User: The target is UPF0235 protein KGY41_05715, from Desulfovermiculus.

Target sequence: MYKADQCIQPQSQGCQIRIWVQPGAKKTELAGLYQGCIKVRLKAPPVDNKANRELVAFLAHTLGLKPRHIRLTSGQNSRKKIFHIQMDAQPDVSSLRRALCP

Starting binder: SPSEREERRLARAIARVIGAAKSGRATPADVRRAMRAYEEHMAEARRRGEPMKHLSIEMYSALGQMLRRLEEEERRRRQ

Computed backbone of the complex, before any changes:
Amino acid sequence: MYKADQCIQPQSQGCQIRIWVQPGAKKTELAGLYQGCIKVRLKAPPVDNKANRELVAFLAHTLGLKPRHIRLTSGQNSRKKIFHIQMDAQPDVSSLRRALCP
Amino acid sequence: SPSEREERRLARAIARVIGAAKSGRATPADVRRAMRAYEEHMAEARRRGEPMKHLSIEMYSALGQMLRRLEEEERRRRQ
């Protein structure tokens, strides 16, 4: 069972994930774990909606989901962001961890 | 495209493994093999910057749940 501060919190129809963004990277990529968050290096500069849209697209691409199933729920202007990932059922957390922390 | 064709083949193979596991006709090895194939394709798609159109985390999550269930059943039989 995951503690409340873990990077993936399962829900009945999806999950919440915590992301730590490192902006200004040459390439957008998964970068392991940092302080209880999934770390993502983000190519886009640290501007509001453009960075957030790029991150949504990246997560959708990574998970094989449509962007509309990925919603920023907290941290619009923060490096620490929380997303809701909509799925048809409660996911297997170990599988999500392997996909997001390779 | 060749990548999309491979995705469709893998999606069908995964569906067959999940169905077989639900009916008791798949082994943990069958499920592990399917999971490795998914992982390899996911890593390749990530490296190329290509979205997965016919595979999703939902399929991979289902395989993971099946694997845990089958491994639990196997352990019980050995006791």
């Amino acid at each position: 069972m995951y503690k409340a501060d873990q990077c993936i919190q399962p829900q009945s129809q999806g999950c919440q994930i915590r992301i730590w963004v490192q902006p200004g990277a040459k390439k957008t990529e998964l970068a392991g774990l940092y302080q209880g968050c999934i770390k993502v290096r983000l190519k886009a500069p640290p501007v509001d909606n453009k960075a957030n849209r790029e991150l949504v697209a990246f997560l959708a691409h990574t998970l094989g989901l449509k962007p509309r199933h990925i919603r920023l729920t907290s941290g619009q202007n923060s490096r620490k962001k929380i997303f809701h990932i909509q799925m048809d059922a409660q996911p297997d957390v170990s599988s999500l961890r392997r996909a997001l922390c390779p | 495209s060749p990548s999309e064709r491979e995705e469709r083949r893998l999606a069908r193979a995964i569906a067959r493994v999940i169905g077989a596991a639900k009916s008791g006709r798949a082994t943990p090895a069958d499920v592990r093999r399917a999971m490795r194939a998914y992982e390899e394709h996911m890593a390749e798609a990530r490296r190329r910057g290509e979205p997965m159109k016919h595979l999703s985390i939902e399929m991979y999550s289902a395989l993971g749940q099946m694997l845990r269930r089958l491994e639990e059943e196997e352990r019980r039989r050995r006791q």

Expert: All structures and effects described here are computational predictions, and none has been confirmed by experiment.

User: Binder Glu58 lies against target Met87 and hydrogen-bonds to the backbone of Asp88, close to that residue's negative charge. What does leucine in its place do?

Expert: It underperforms the starting design in silico. Leucine keeps the Met87 contact but loses the hydrogen bond, which probably costs more than removing the charge repulsion gains.

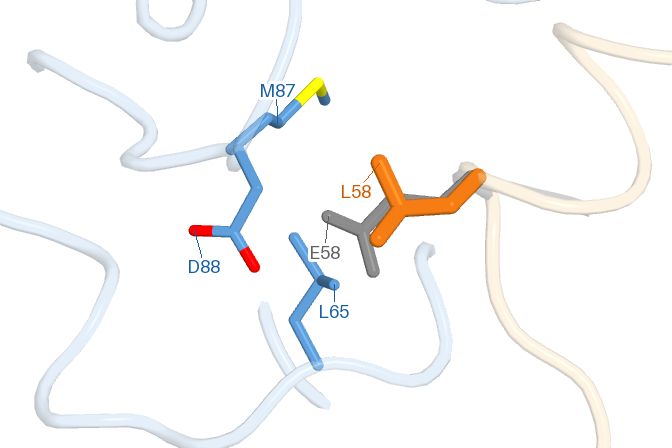
Leucine in place of Glu58 near target Met87 and Asp88, with the old side chain gray, the new one orange and target residues blue. In every panel, a dashed line is a polar contact in that particular model; the text goes by what most predictions agree on, which may be fewer bonds.

User: What about asparagine in place of Gln65, which bonds to target Gln90's backbone and touches Asp92?

Expert: Predicted binding is stronger, making this the reference for comparison. Both contacts survive, and binder Tyr60 gains a backbone hydrogen bond to target Ser95. The shorter amide may let the helix settle closer.

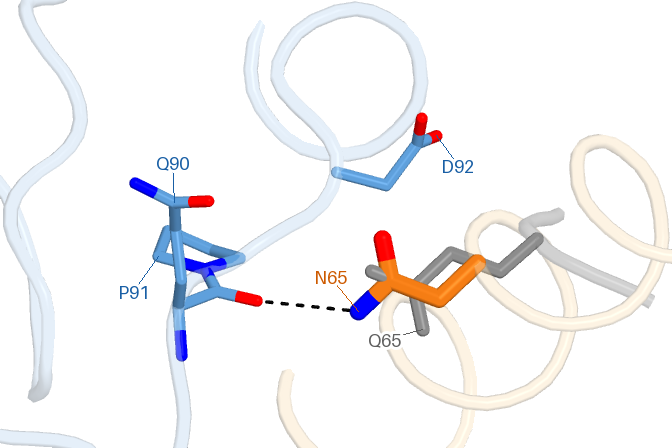
Asparagine in place of Gln65, with target Gln90 and Asp92.

User: Suppose leucine replaces Met52, which grazes target His61, Thr62 and Gly64, and phenylalanine replaces Glu58, beside target Leu65, Met87 and Asp88?

Expert: The predicted effect is strongly negative. Leu52 rests on target Gly64, while Phe58 keeps the hydrophobic contacts without bonding to Asp88. That loss may matter again, though the substitutions cannot be separated here.

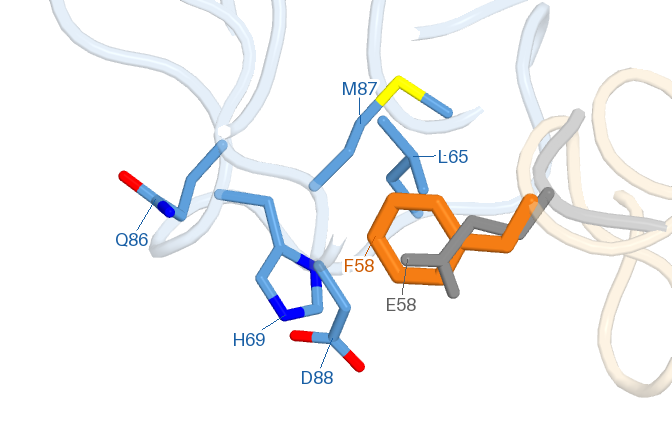
Phenylalanine in place of Glu58, with target Leu65, Met87 and Asp88.

User: Arg46 touches target Ala99 and bonds to its backbone. How does leucine fare there?

Expert: It underperforms badly in silico. Leucine meets target Phe58 and Thr62 instead, and binder Ile57 loses target Met87. Exchanging a long polar side chain for a greasy one seems to shift the binder's seating.

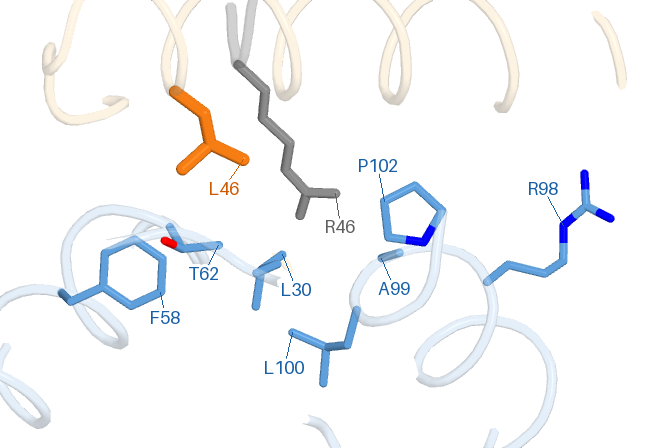
Leucine in place of Arg46, with target Phe58, Thr62 and Ala99.

User: And lysine in place of Glu39, which forms a salt bridge with target Arg98?

Expert: Predicted binding is much weaker. Lysine hardly reaches Arg98, and binder Tyr60 loses its hydrogen bond to that arginine. Reversing the charge likely turns attraction into repulsion.

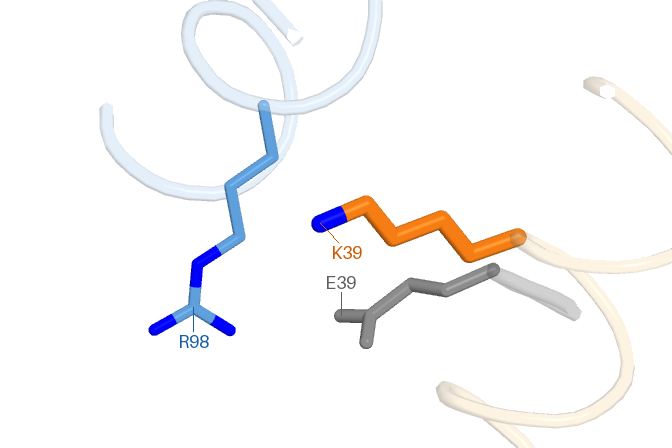
Lysine in place of Glu39, with target Arg98.

User: Ile57 pairs its backbone with target Leu63 and nestles among Leu63, Leu65, Met87 and Leu96. What about lysine there, plus asparagine in place of Glu58, next to target Asp88?

Expert: The pair heavily underperforms in silico, with no reliable placement of the binder. Burying a charge in that hydrophobic patch is a plausible cause, although both positions change together.

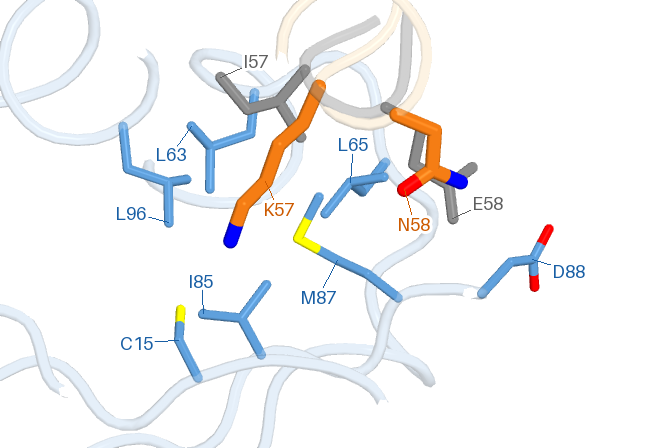
Lysine in place of Ile57 and asparagine in place of Glu58, overlaid on the reference pose near target Leu63, Leu65, Met87 and Asp88.

User: Take arginine in place of Glu40, which has no lasting target contact, with leucine in place of Met52, which brushes target His61, Thr62 and Gly64.

Expert: The predicted effect is positive, and both substitutions enter the reference. Leu52 touches target Gly64 and pairs its backbone with His61, while Arg40 makes no stable contact. Binder Arg46 trades its bond to target Ala99 for contact with Pro102. A better-seated loop could explain the gain, but neither substitution is isolated.

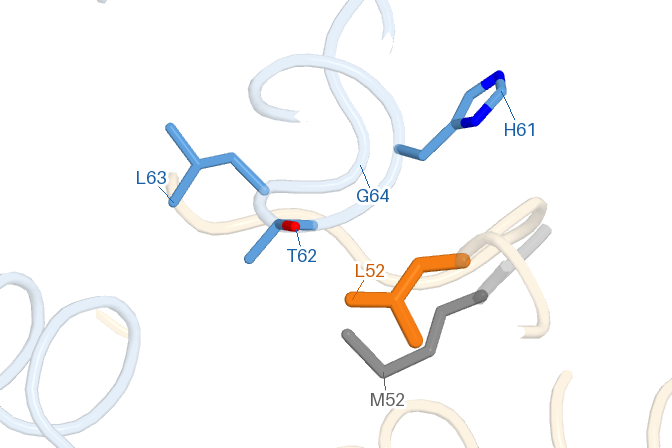
Leucine in place of Met52, with target His61 and Gly64.

User: Binder Gly64 just skims target Asp92 and Ser95, and Asn65 engages target Gln90 and Asp92. What if they become tyrosine and lysine, respectively?

Expert: Predicted binding weakens. Tyr64 touches target Asp92, Ser94 and Ser95 and bonds to Arg98; Lys65 keeps the old contacts and adds Pro91. However, binder Tyr60 loses its backbone bond to target Ser95, so the added bulk may displace the helix.

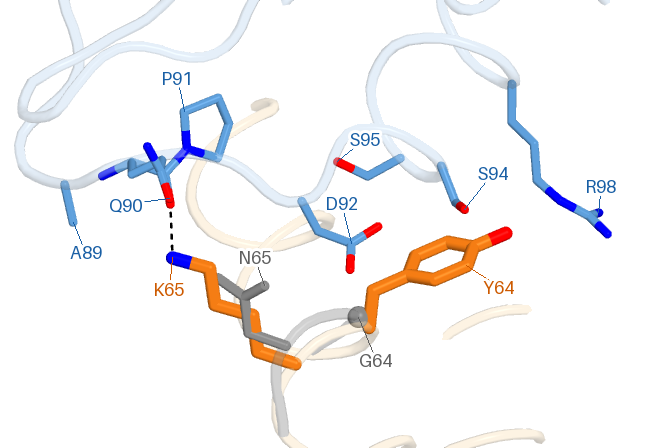
Tyrosine in place of Gly64 and lysine in place of Asn65, with target Gln90, Asp92, Ser95 and Arg98.

User: What about asparagine alone in place of Glu58, which touches target Leu65 and Met87 and bonds to Asp88's backbone?

Expert: This design outperforms the reference in silico and replaces it. Asparagine touches Met87 and Asp88 and keeps the hydrogen bond, apparently without the cost of neighboring negative charges. That also points to Lys57 as the problem in the earlier pairing.

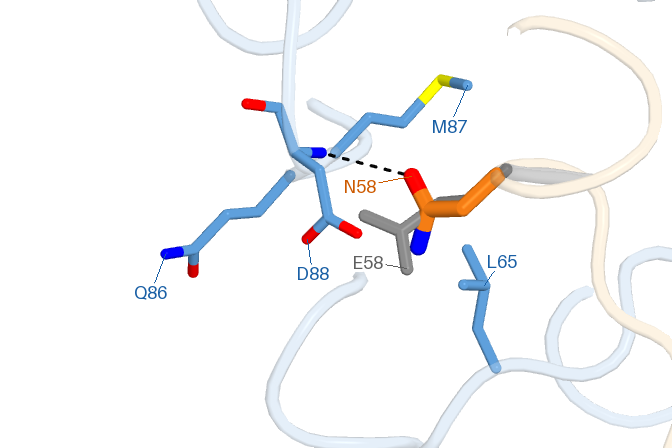
Asparagine in place of Glu58, with target Met87 and Asp88.

User: Tyr60 lies against target Ser95 and Arg98, bonding to the first through its backbone and also to the second. What does valine do there?

Expert: The predicted effect is negative. Valine retains Ser95 but no longer touches Arg98, probably because it is too short. Binder Leu52 also loses its backbone pairing with target His61.

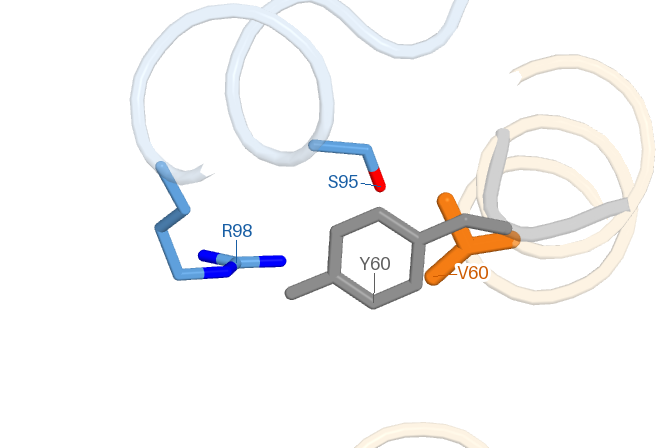
Valine in place of Tyr60, with target Ser95 and Arg98.

User: And phenylalanine in place of that same Tyr60?

Expert: Predicted binding is essentially unchanged, so tyrosine stays. The ring still covers target Ser95 and Arg98 without bonding to the arginine, suggesting that its packing matters more than the hydroxyl.

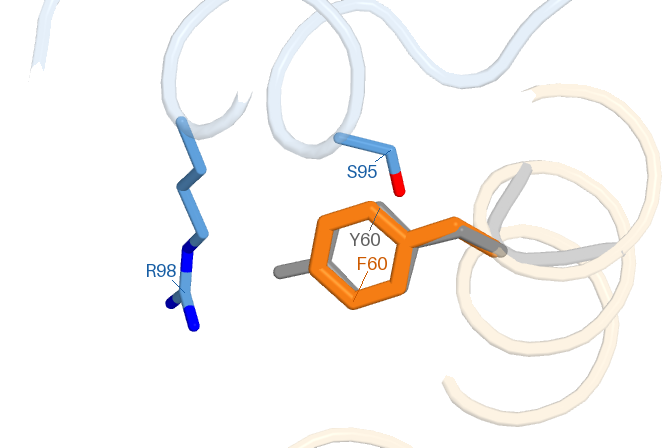
Phenylalanine in place of Tyr60, with target Ser95 and Arg98.

User: Consider glutamine in place of Arg46, which touches target Pro102, and aspartate in place of Asn58, which contacts target Met87 and Asp88.

Expert: The design underperforms by a wide margin in silico and docks differently. Gln46 meets target Gln6 and Gln9, while Asp58 forms a salt bridge with target Arg97. Renewed repulsion from Asp88 could disfavor the original pose, but losing the binder's arginine may contribute too.

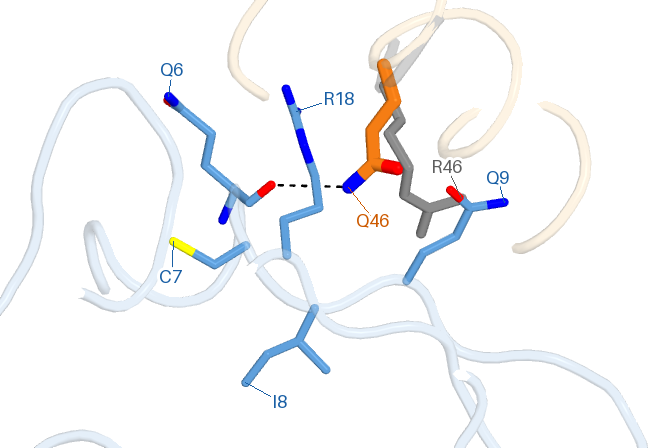
Glutamine in place of Arg46 near target Gln6 and Gln9, with the old binder overlaid on the new pose.

User: What about valine in place of Ile57, amid target Leu63, Leu65, Met87 and Leu96?

Expert: The predicted effect is neutral, and the reference keeps isoleucine. Valine loses Leu96 but preserves the other contacts and the backbone pairing with Leu63. A slightly smaller branched hydrophobe seems sufficient.

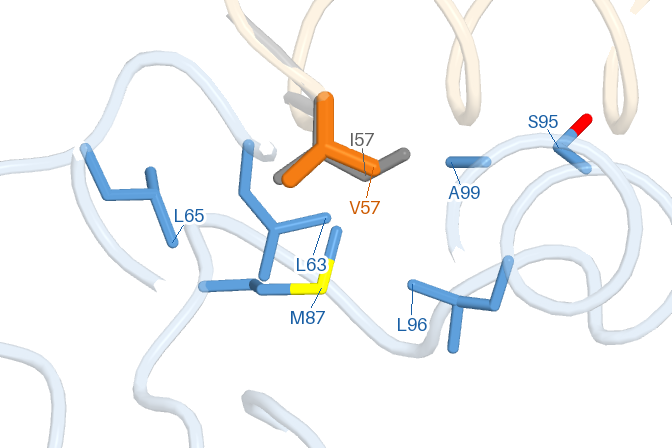
Valine in place of Ile57, with target Leu63, Leu65, Met87 and Leu96.

User: How does lysine fare in place of Tyr60, alongside target Ser95 and Arg98?

Expert: Predicted binding drops sharply. Lysine holds on to Ser95 but brings a positive charge close to Arg98. Repulsion on top of the missing ring would explain why it does worse than valine.

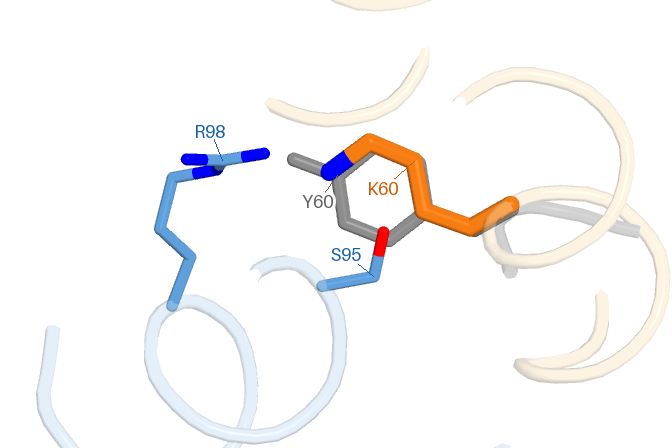
Lysine in place of Tyr60, with target Ser95 and Arg98.

User: Asn58 bonds to target Asp88's backbone, and Arg68 forms a salt bridge with target Asp92. What if they become histidine and isoleucine, respectively?

Expert: The predicted effect is large and negative, and no dependable pose emerges. Isoleucine cannot form the salt bridge, and histidine may fit poorly near Asp88; either could be responsible.

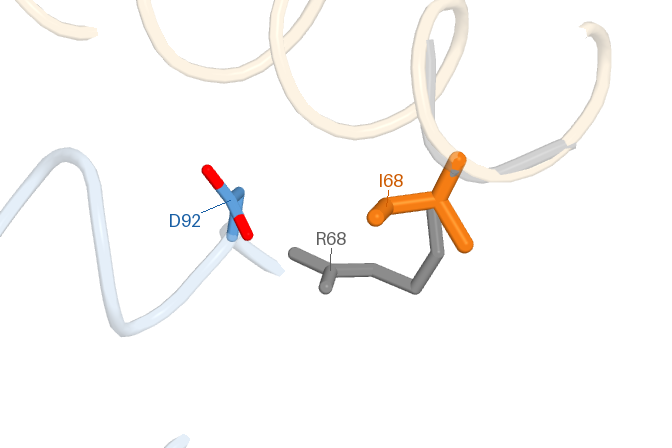
Isoleucine in place of Arg68, overlaid on the reference pose near target Asp92.

User: Ser61 hydrogen-bonds to target Asp92's backbone. What does tyrosine do in its place?

Expert: It severely underperforms in silico, leaving the binder's position uncertain. There is probably no room for a large ring where serine approaches the target backbone.

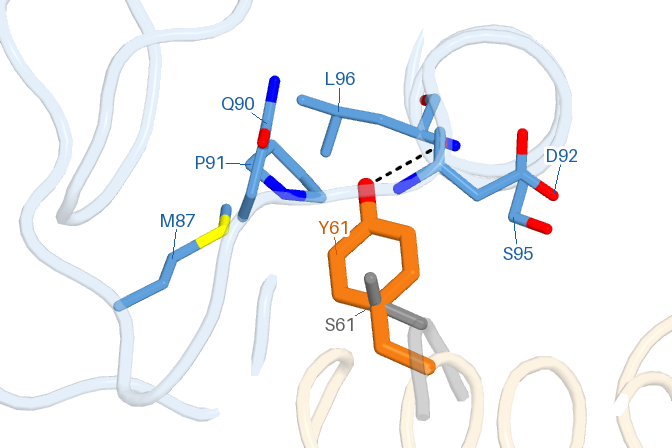
Tyrosine in place of Ser61, with target Pro91, Asp92 and Leu96.

User: And alanine in place of Ser56, a loop residue resting on target Gly64?

Expert: Much weaker binding is predicted. Alanine only brushes target Leu63 and Gly64, and binder Tyr60 loses its backbone bond to target Ser95. Serine might stabilize the start of the following helix, but the contacts alone hardly explain so large a drop.

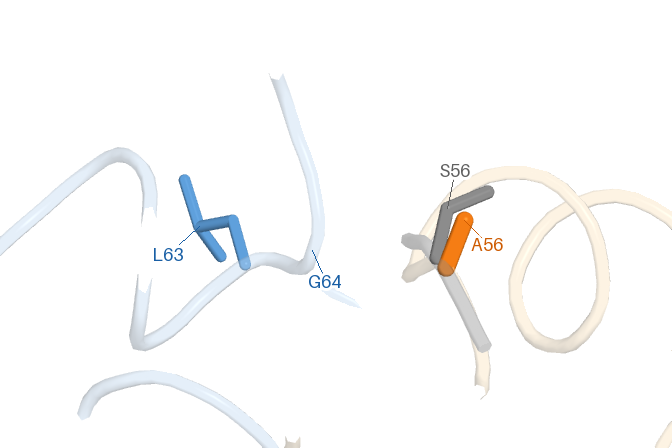
Alanine in place of Ser56, with target Leu63 and Gly64.

User: What about tryptophan in place of Met42, which sits against target Ala99?

Expert: The predicted effect is markedly negative. Tryptophan touches target Thr62, Ala99 and Pro102 and bonds to Thr62's backbone, yet binder Asn65 loses target Asp92. The bulky ring may tilt the binder away there.

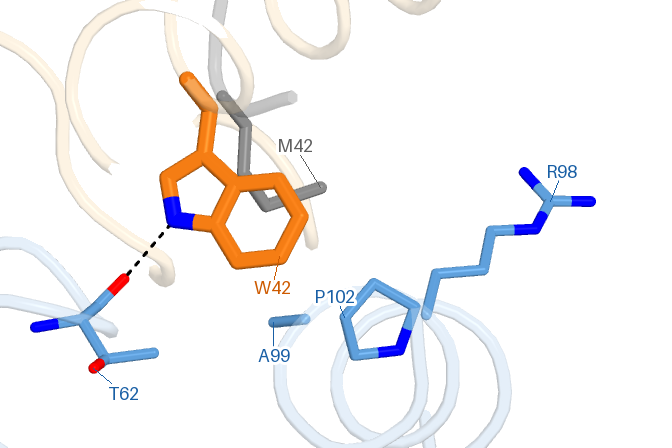
Tryptophan in place of Met42, with target Thr62, Ala99 and Pro102.

User: Glu39 now makes only glancing contact with target Arg98. How does tryptophan do there?

Expert: It greatly underperforms in silico, with no trustworthy pose. Like lysine, it removes a negative charge near Arg98, which may matter even without close contact; crowding is also possible.

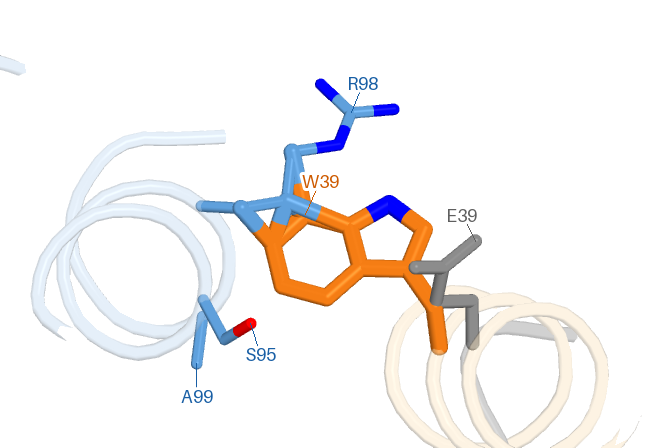
Tryptophan in place of Glu39, with target Ser95, Arg98 and Ala99.

User: Which design comes out best?

Expert: The one carrying arginine in place of Glu40, leucine in place of Met52, and asparagine in place of both Glu58 and Gln65. Its predicted binding is far stronger than the starting design's, with a confidently modelled interface.

Final sequence: SPSEREERRLARAIARVIGAAKSGRATPADVRRAMRAYERHMAEARRRGEPLKHLSINMYSALGNMLRRLEEEERRRRQ

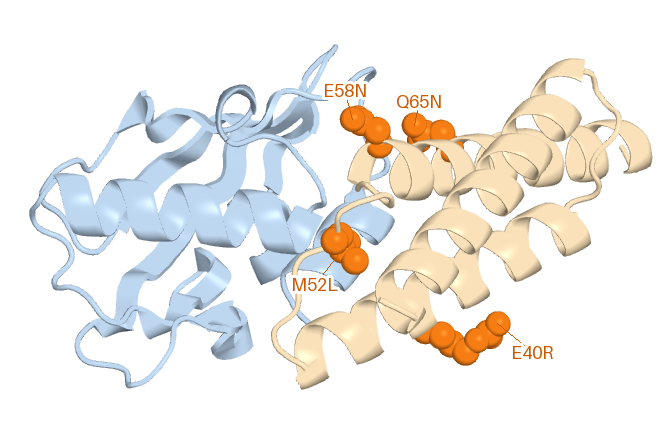
The final complex, with the target pale blue, the binder pale orange and side chains that differ from the start as orange spheres.

User: What does this target want from a binder?

Expert: The predictions favor a branched hydrophobe at binder position 57, among target Leu63, Leu65, Met87 and Leu96, and an aromatic ring at 60 against target Ser95 and Arg98. Compact polar residues suit the surroundings: Ser56 by target Gly64, and Asn58, Ser61 and Asn65 bonding to the backbones of target Asp88, Asp92 and Gln90, respectively.

They also favor keeping binder Glu39 near target Arg98, Met42 on target Ala99 and Arg46 by target Pro102. Support for binder Leu52 at target His61 and Arg68 at target Asp92 comes only from paired substitutions.

They disfavor positive charge near target Arg98 or in the hydrophobic patch, acidic or purely hydrophobic side chains beside target Asp88, and large rings at binder positions 39, 42 and 61, even when, as at 42, the ring adds contacts.